# Replacing side chains in a minibinder against a Chloroflexota nucleotidyltransferase

The target is a nucleotidyltransferase from Chloroflexota, possibly a single domain of it. The site combines a helical face, neighbouring strands and loops bearing aromatic and charged side chains.

Target sequence: MNNPTKQALTLDDLRGLRGQILAIVARNKAEDVRVFGSVARGEATPESDVDFLVTFQPGASLYDLSGLVLDLKELLGCDVNVVSDHPGLRERFRRRIMRDAVPL

Starting binder, a 78-residue minibinder: QEERYSFSELLLYLSSPYPALEPATPEYRRRAREIGERYKRAAKEAKSKEELFEALVPLARELYEAIMENEERLARAQ

Computed backbone of the complex, before any changes:
Amino acid sequence: MNNPTKQALTLDDLRGLRGQILAIVARNKAEDVRVFGSVARGEATPESDVDFLVTFQPGASLYDLSGLVLDLKELLGCDVNVVSDHPGLRERFRRRIMRDAVPL
Amino acid sequence: QEERYSFSELLLYLSSPYPALEPATPEYRRRAREIGERYKRAAKEAKSKEELFEALVPLARELYEAIMENEERLARAQ
Repeated sequence: MNNPTKQALTLDDLRGLRGQILAIVARNKAEDVRVFGSVARGEATPESDVDFLVTFQPGASLYDLSGLVLDLKELLGCDVNVVSDHPGLRERFRRRIMRDAVPL
Repeated sequence: QEERYSFSELLLYLSSPYPALEPATPEYRRRAREIGERYKRAAKEAKSKEELFEALVPLARELYEAIMENEERLARAQ
């Protein structure tokens, strides 16, 4: 499987990798992972990033964010964006994300 | 504790969508957009978590400064 067909990742693809994604999320001090954006809407292209919403545990740092981004990129073979869900996130922007967001 | 503050604010604004801070001055929105673009480039280019972390440190400081300036300007307008 050295060169999979260049296809857009789907939500079903991510759910097939749920165990690995959850392990990556946990070891980087995060939890409550959701997918949003084009993958969640079924509109992703092969060039699309995968958008994740997570909650970081108390004590998480920039190193944990960096690990989460890189570990997910390595697993998925594409760019990812990670958004932190925390009390400082403005309600308007959180509502936009949550409109599309689905749990894994 | 200082990492925790910077981390929370950085996470809010380095991820899409940006700028997330409200209320925000036009100066903050411009700076936050530029920082976010640099973050996305670093995330694409980094080959290790250590490399990405090193790139994020200065961005976190810049973002923290932008947030503090935004709050100061808004307080003066009050």

All structures and binding effects here are computed, not measured. Each mutant is made from, and compared with, the reference: the best design so far, initially the starting binder. Replacements carry forward only where stated, and residues are the binder's unless marked as the target's.

## E50I and F53L

It would seem that E50I with F53L lowers predicted affinity. In helix 3, Leu53 keeps phenylalanine's contacts with target Leu62, Tyr63 and Ser66. Ile50 still rests against target Tyr63 but cannot form glutamate's hydrogen bond to it, a possible cost.

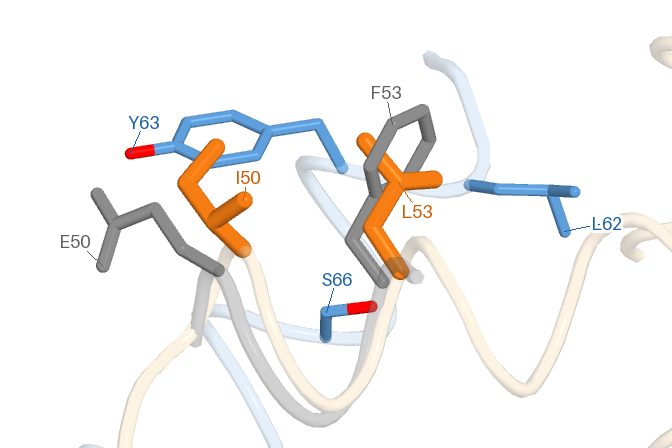
E50I and F53L beside target Leu62, Tyr63 and Ser66, with old side chains gray, new ones orange and target residues blue. Here and below, any dashes link polar atoms that lie close in one sampled model; the text counts only contacts that most of the models share.

## L11V and F53V

L11V with F53V is probably looser than the reference, by prediction. In helix 1, Val11 trades target Phe56 for Ser61 and Leu62. Val53 retains only target Tyr63, while Glu50 loses that ring and Lys44 its salt bridge to target Asp79. The shorter, branched side chains may fit less well.

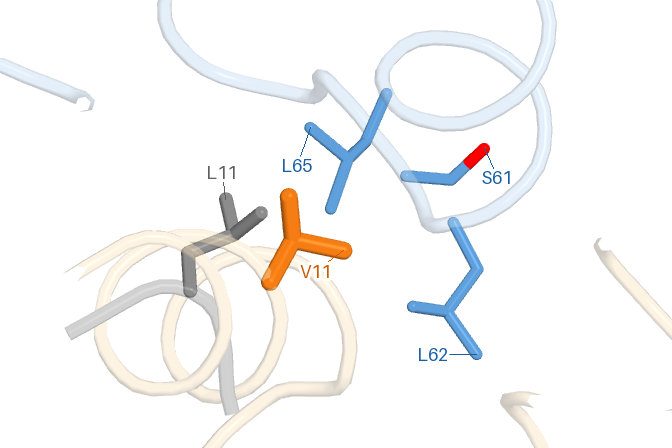
L11V near target Ser61, Leu62 and Leu65, with the old binder overlaid on the new pose.

## L10F and P17K

With L10F and P17K, modelled binding drops. Leu10 lay against target Leu62, and the loop's Pro17 against target Phe93. Neither successor keeps its partner and the binder shifts, suggesting that these nonpolar contacts help seat it.

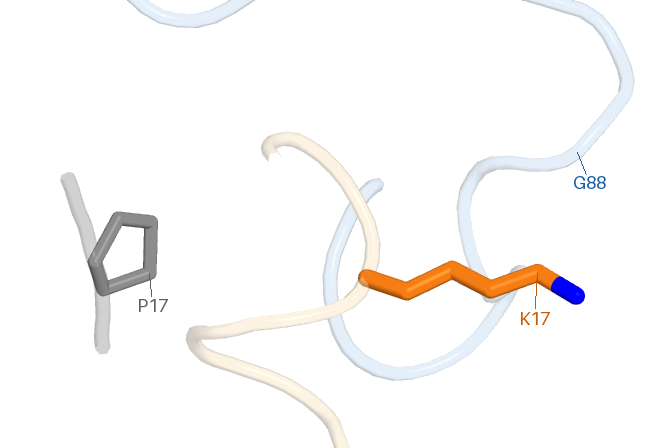
P17K near target Gly88, with the old binder overlaid on the new pose.

## E50K and V57A

I'd call E50K with V57A a large predicted loss. Lys50 gives up the hydrogen bond to target Tyr63 and hardly reaches the ring. Position 57 only grazes target Leu62 before and after, so the charge reversal is the more visible suspect, though it is not isolated.

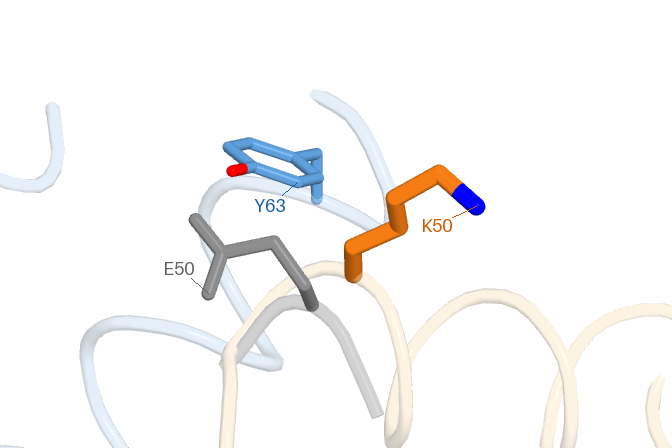
E50K beside target Tyr63.

## F7D and A20E

F7D with A20E seems to leave predicted affinity about where it was, and is not kept. Phe7 covered target Phe56, Ala60, Ser61 and Leu62; Asp7 meets only the serine. Glu20 loses alanine's contact with target Phe93. A new backbone hydrogen bond from Ser15 to target Ser84 may compensate.

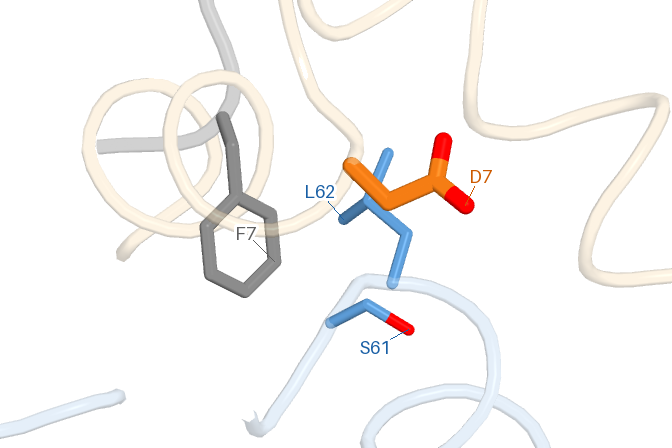
F7D near target Ser61 and Leu62, with the old binder overlaid on the new pose.

## E22V and A46N

E22V with A46N is predicted to bind more loosely. Valine removes a loop's salt bridge to target Arg92, and the backbone hydrogen bond to target Arg90 also goes. Position 46 stays peripheral, so the lost charge pairing is a plausible cause.

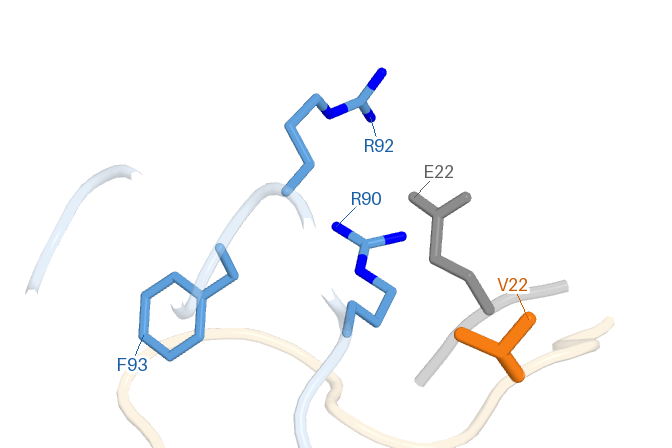
E22V near target Arg90, Arg92 and Phe93.

## L52A and L56M

Under L52A and L56M, modelled binding falls sharply. Leu52 lay across target Ser66, Val69 and Leu70, a patch alanine scarcely reaches. Met56 meets target Ser66 instead of Leu65. Less nonpolar surface is probably buried, and Lys49 comes near the like-charged target Arg27.

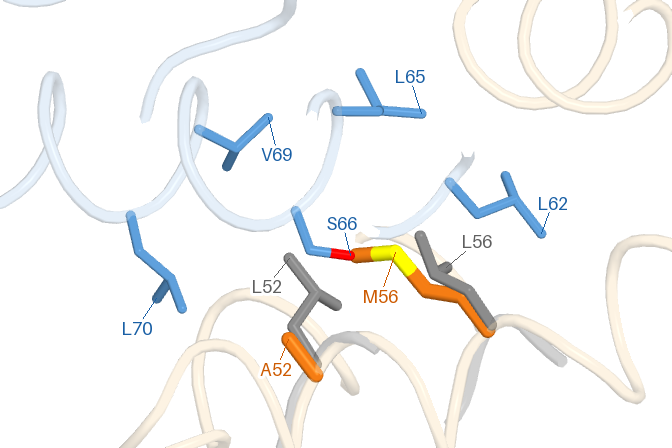
L52A and L56M facing target Leu62, Leu65, Ser66, Val69 and Leu70.

## K49H and L52D

I'd count K49H with L52D as a severe predicted loss. No reliable bound arrangement emerges, so new contacts cannot be read. Lys49 lay along target Tyr63, Ser66 and Gly67; burying aspartate's charge in Leu52's largely nonpolar place would likely be costly.

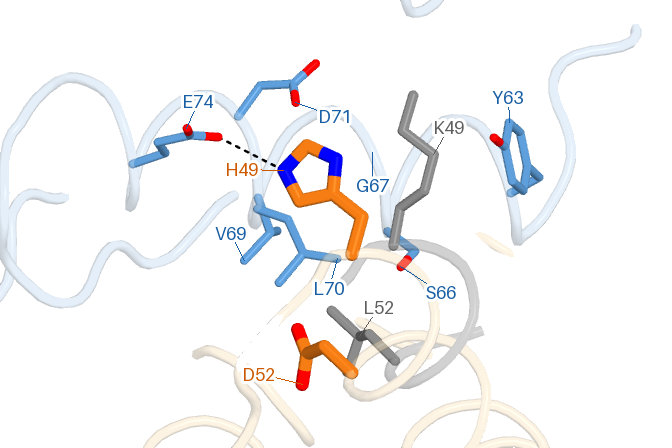
K49H and L52D near target Tyr63, Ser66, Gly67, Val69 and Leu70.

## L12N, A43R and F53A

Together, L12N, A43R and F53A appear to lower computed affinity. Asn12 adds a backbone hydrogen bond to target His86, Arg43 in helix 2 forms salt bridges with target Asp49 and Asp79, and Ala53 keeps phenylalanine's partners. However, Lys44 loses its links to target Lys73 and Asp79, and Glu50 its hydrogen bond to target Tyr63, perhaps outweighing the gains.

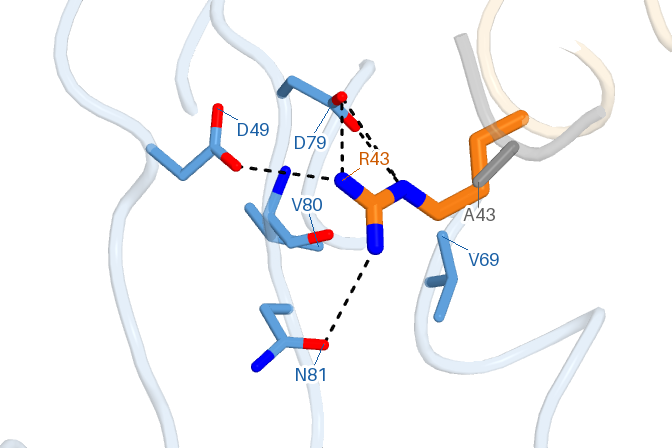
A43R among target Asp49, Val69, Asp79, Val80 and Asn81.

## L12N, S15A and A43R

L12N, S15A and A43R are predicted to bind more tightly, and this mutant becomes the reference. Asn12 hydrogen-bonds to target Ser84, which leucine's side chain cannot do. Ala15 nestles against target Leu65 and pairs backbone to backbone with target Ser84. Arg43, far longer than alanine, again reaches target Asp49 and Asp79. The previous mutant shares L12N and A43R, so their value apparently depends on positions 15 and 53.

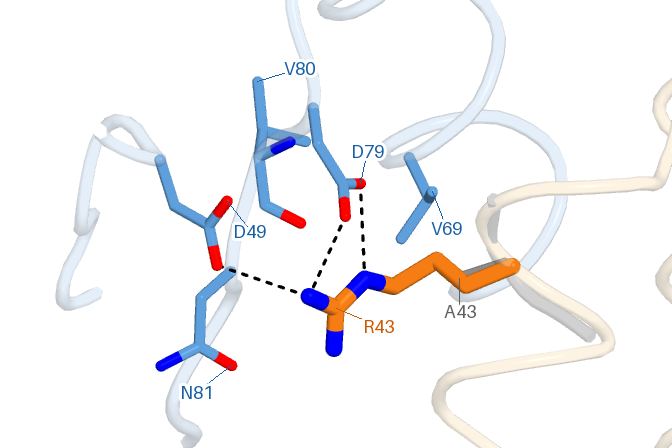
A43R beside target Asp49, Val69, Asp79, Val80 and Asn81.

## F7D and F53A

With F7D and F53A, modelled binding rises, and both carry forward. In this reference Phe7 only brushes target Leu62, so little is surrendered when Asp7 meets target Ser61. Ala53 keeps target Tyr63 and Ser66, while Leu10 gains target Leu62 and Glu50 settles against target Tyr63. Removing bulk may ease the fit, but both replacements appeared earlier without a gain, so context matters.

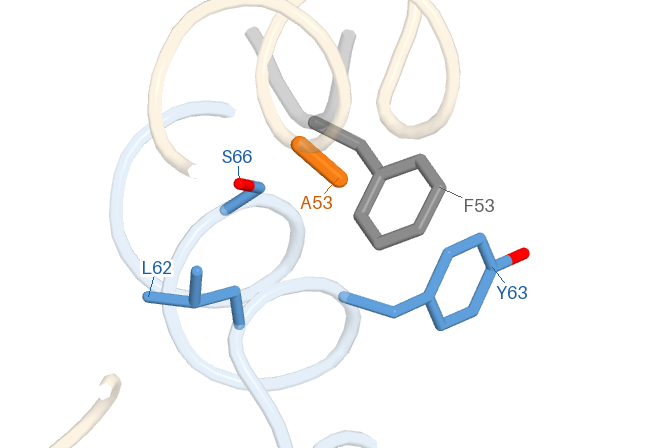
F53A facing target Leu62, Tyr63 and Ser66.

## N12L and A15S

I'd call N12L with A15S a major predicted setback. Restoring these starting residues removes the side-chain and backbone hydrogen bonds to target Ser84, along with Ala15's contacts with target Leu65 and Val83. Arg43 remains, so it evidently cannot make up for the pair.

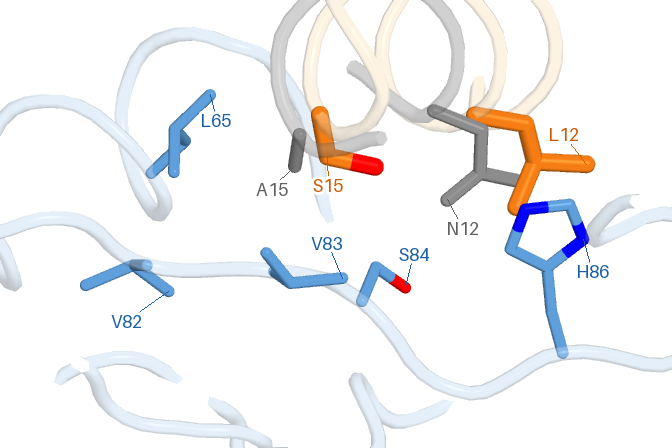
N12L and A15S near target Leu65, Val83, Ser84 and His86.

## N12F, A15S and L21R

N12F, A15S and L21R seem to leave predicted affinity much lower. Phe12 touches target Ser84 and His86 but lacks asparagine's hydrogen bond. Ser15 keeps the backbone pairing yet loses target Leu65 and Val83. Arg21 largely abandons leucine's contact with target Arg90, possibly through charge repulsion.

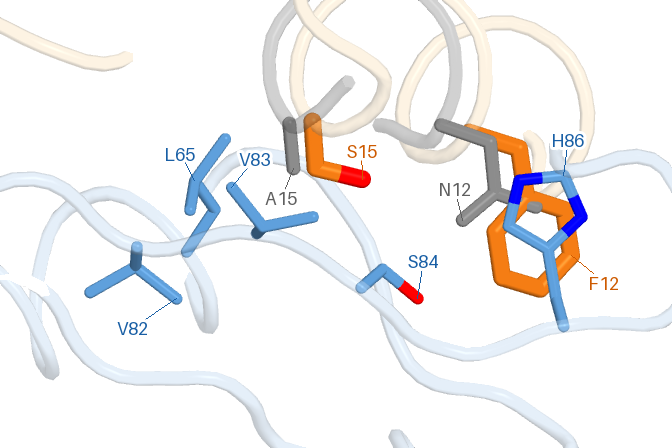
N12F and A15S near target Leu65, Val83, Ser84 and His86.

## E22D and S48N

E22D with S48N is expected to be looser than the reference. Asp22 keeps the backbone hydrogen bond to target Arg90 and adds a salt bridge to target Arg92, while position 48 stays marginal. Leu10 loses target Leu62, but the contacts offer no clear explanation.

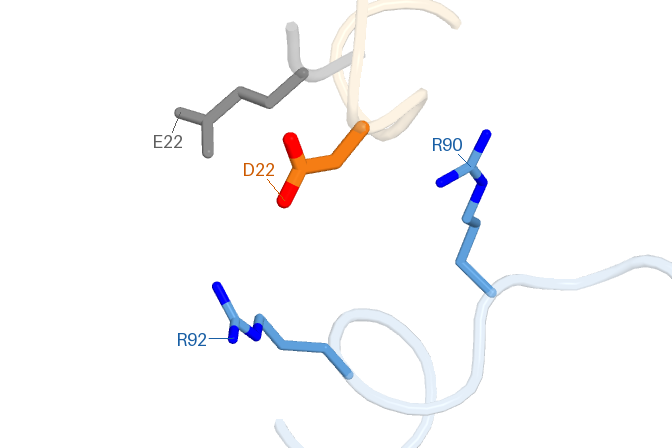
E22D beside target Arg90 and Arg92.

## E2P and V57F

With E2P and V57F, computed binding rises, making this the reference. Valine reached only target Leu62; the larger Phe57 also covers target Tyr63, even as Lys49's contact and Glu50's hydrogen bond with that residue lapse. Position 2 has no lasting contact either way, so the added ring is the likelier contributor, though it is never tested alone.

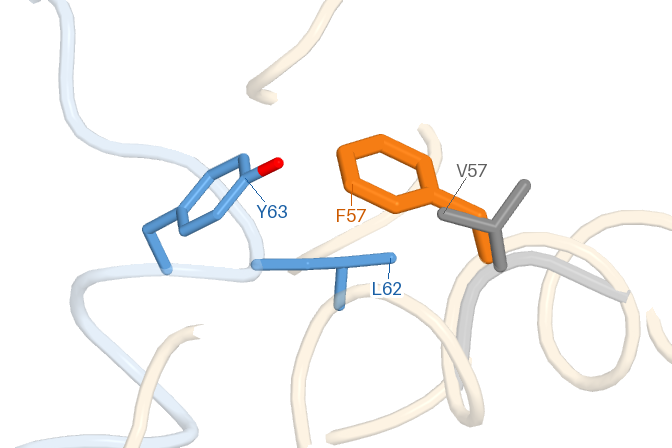
V57F against target Leu62 and Tyr63.

## L21N and Y39L

I'd rate L21N with Y39L a large predicted loss. The shorter, polar Asn21 leaves target Arg90, and Pro17 loses target Leu89, hinting at a loosened loop. Tyr39 only skimmed target Leu65 and Val69, and Leu39 holds neither; Arg43's salt bridge to target Asp79 also disappears.

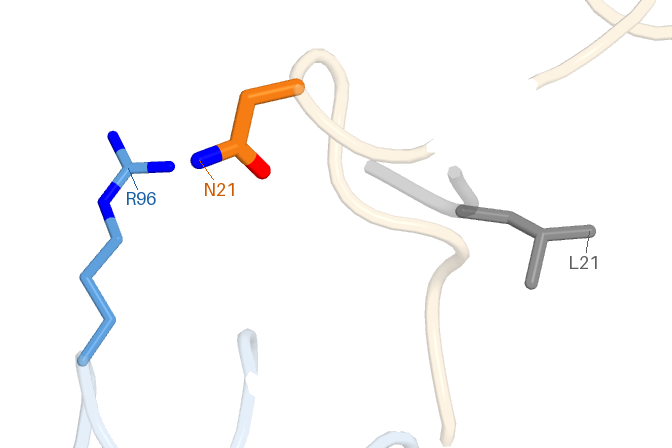
L21N near target Arg96, with the old binder overlaid on the new pose.

## P17I, L21A and E54K

It would seem that P17I, L21A and E54K greatly lower predicted affinity. Pro17 sat among target Val83, Leu89 and Phe93. Isoleucine, although nonpolar, holds none of them, suggesting that proline's ring shape matters. Ala21 hardly reaches target Arg90, and Lys54 loses glutamate's hydrogen bond to target Tyr63.

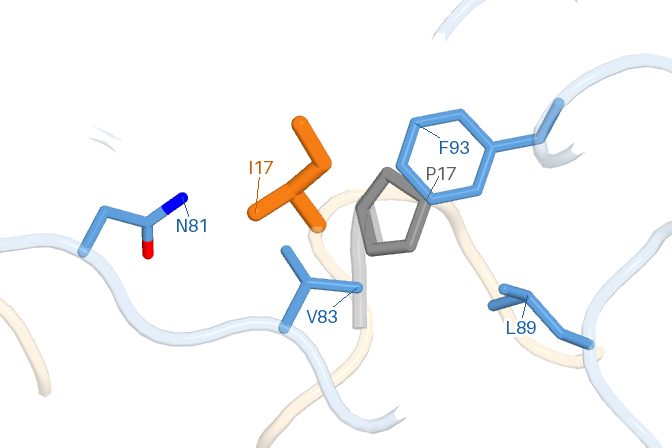
P17I near target Asn81, Val83, Leu89 and Phe93.

## E50F, L52R and F57K

E50F, L52R and F57K are predicted to bind far more loosely, with no dependable placement on the target. The original side chains covered target Leu62, Tyr63, Ser66 and Leu70. Positive charges probably suit this largely nonpolar face poorly.

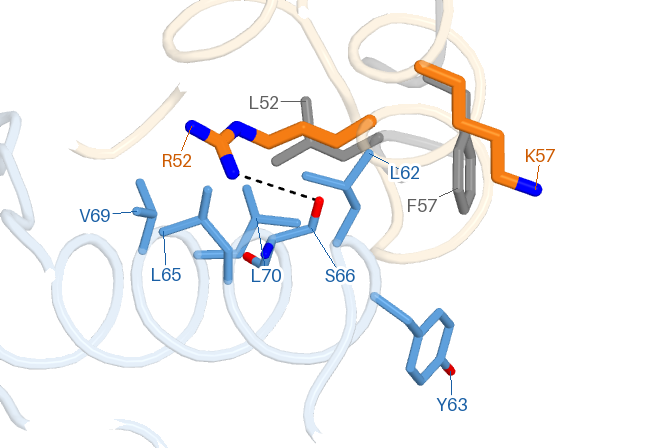
L52R and F57K facing target Leu62, Tyr63, Ser66, Val69 and Leu70.

## K40M and E71M

With K40M and E71M, modelled binding drops steeply. Lys40 lay at the fringe of target Asp49 and Asp79, while Glu71 formed a salt bridge with target Arg90. Neither methionine makes a stable contact, suggesting that complementary charge matters at these edges.

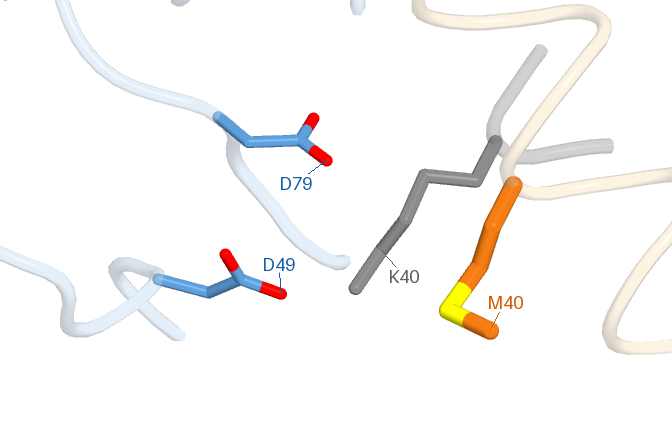
K40M near target Asp49 and Asp79.

## What the predictions favor

The best design carries E2P, F7D, L12N, S15A, A43R, F53A and V57F. It is predicted to bind far better than the start, with a confidently modelled interface.

Final binder: QPERYSDSELLNYLASPYPALEPATPEYRRRAREIGERYKRARKEAKSKEELAEALFPLARELYEAIMENEERLARAQ

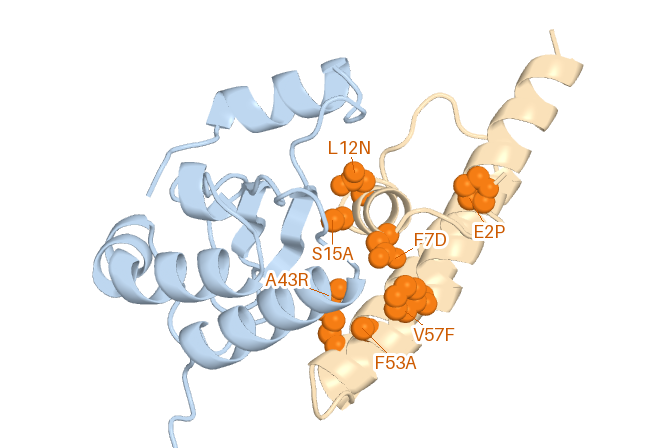
The final complex, with the target pale blue, the binder pale orange and side chains that differ from the start as orange spheres.

Because replacements came in groups, individual preferences remain inferences. On the target's helical face, the predictions favor nonpolar cover: Leu10, Leu56 and Phe57 over target Leu62, and Leu52 over target Ser66 and Leu70. Target Tyr63 is met by Phe57, the small Ala53, and Glu50 and Glu54, the last supplying a hydrogen bond.

Around target Ser84 and His86, they favor a hydrogen-bonding Asn12 together with a small Ala15. In the binder's loop, they favor Pro17 against target Val83, Leu89 and Phe93, and Leu21 against target Arg90. At the edges, they favor opposite charges: Arg43 toward target Asp79, Glu22 toward target Arg92, and Glu71 toward target Arg90.

The predictions argue against shrinking or charging Leu52, replacing Pro17 or Leu21, putting large nonpolar residues at position 12 alongside Ser15, and placing lysine at 50, 54 or 57. An added salt bridge is no guarantee of a predicted gain, so each replacement is best judged alongside its neighbours.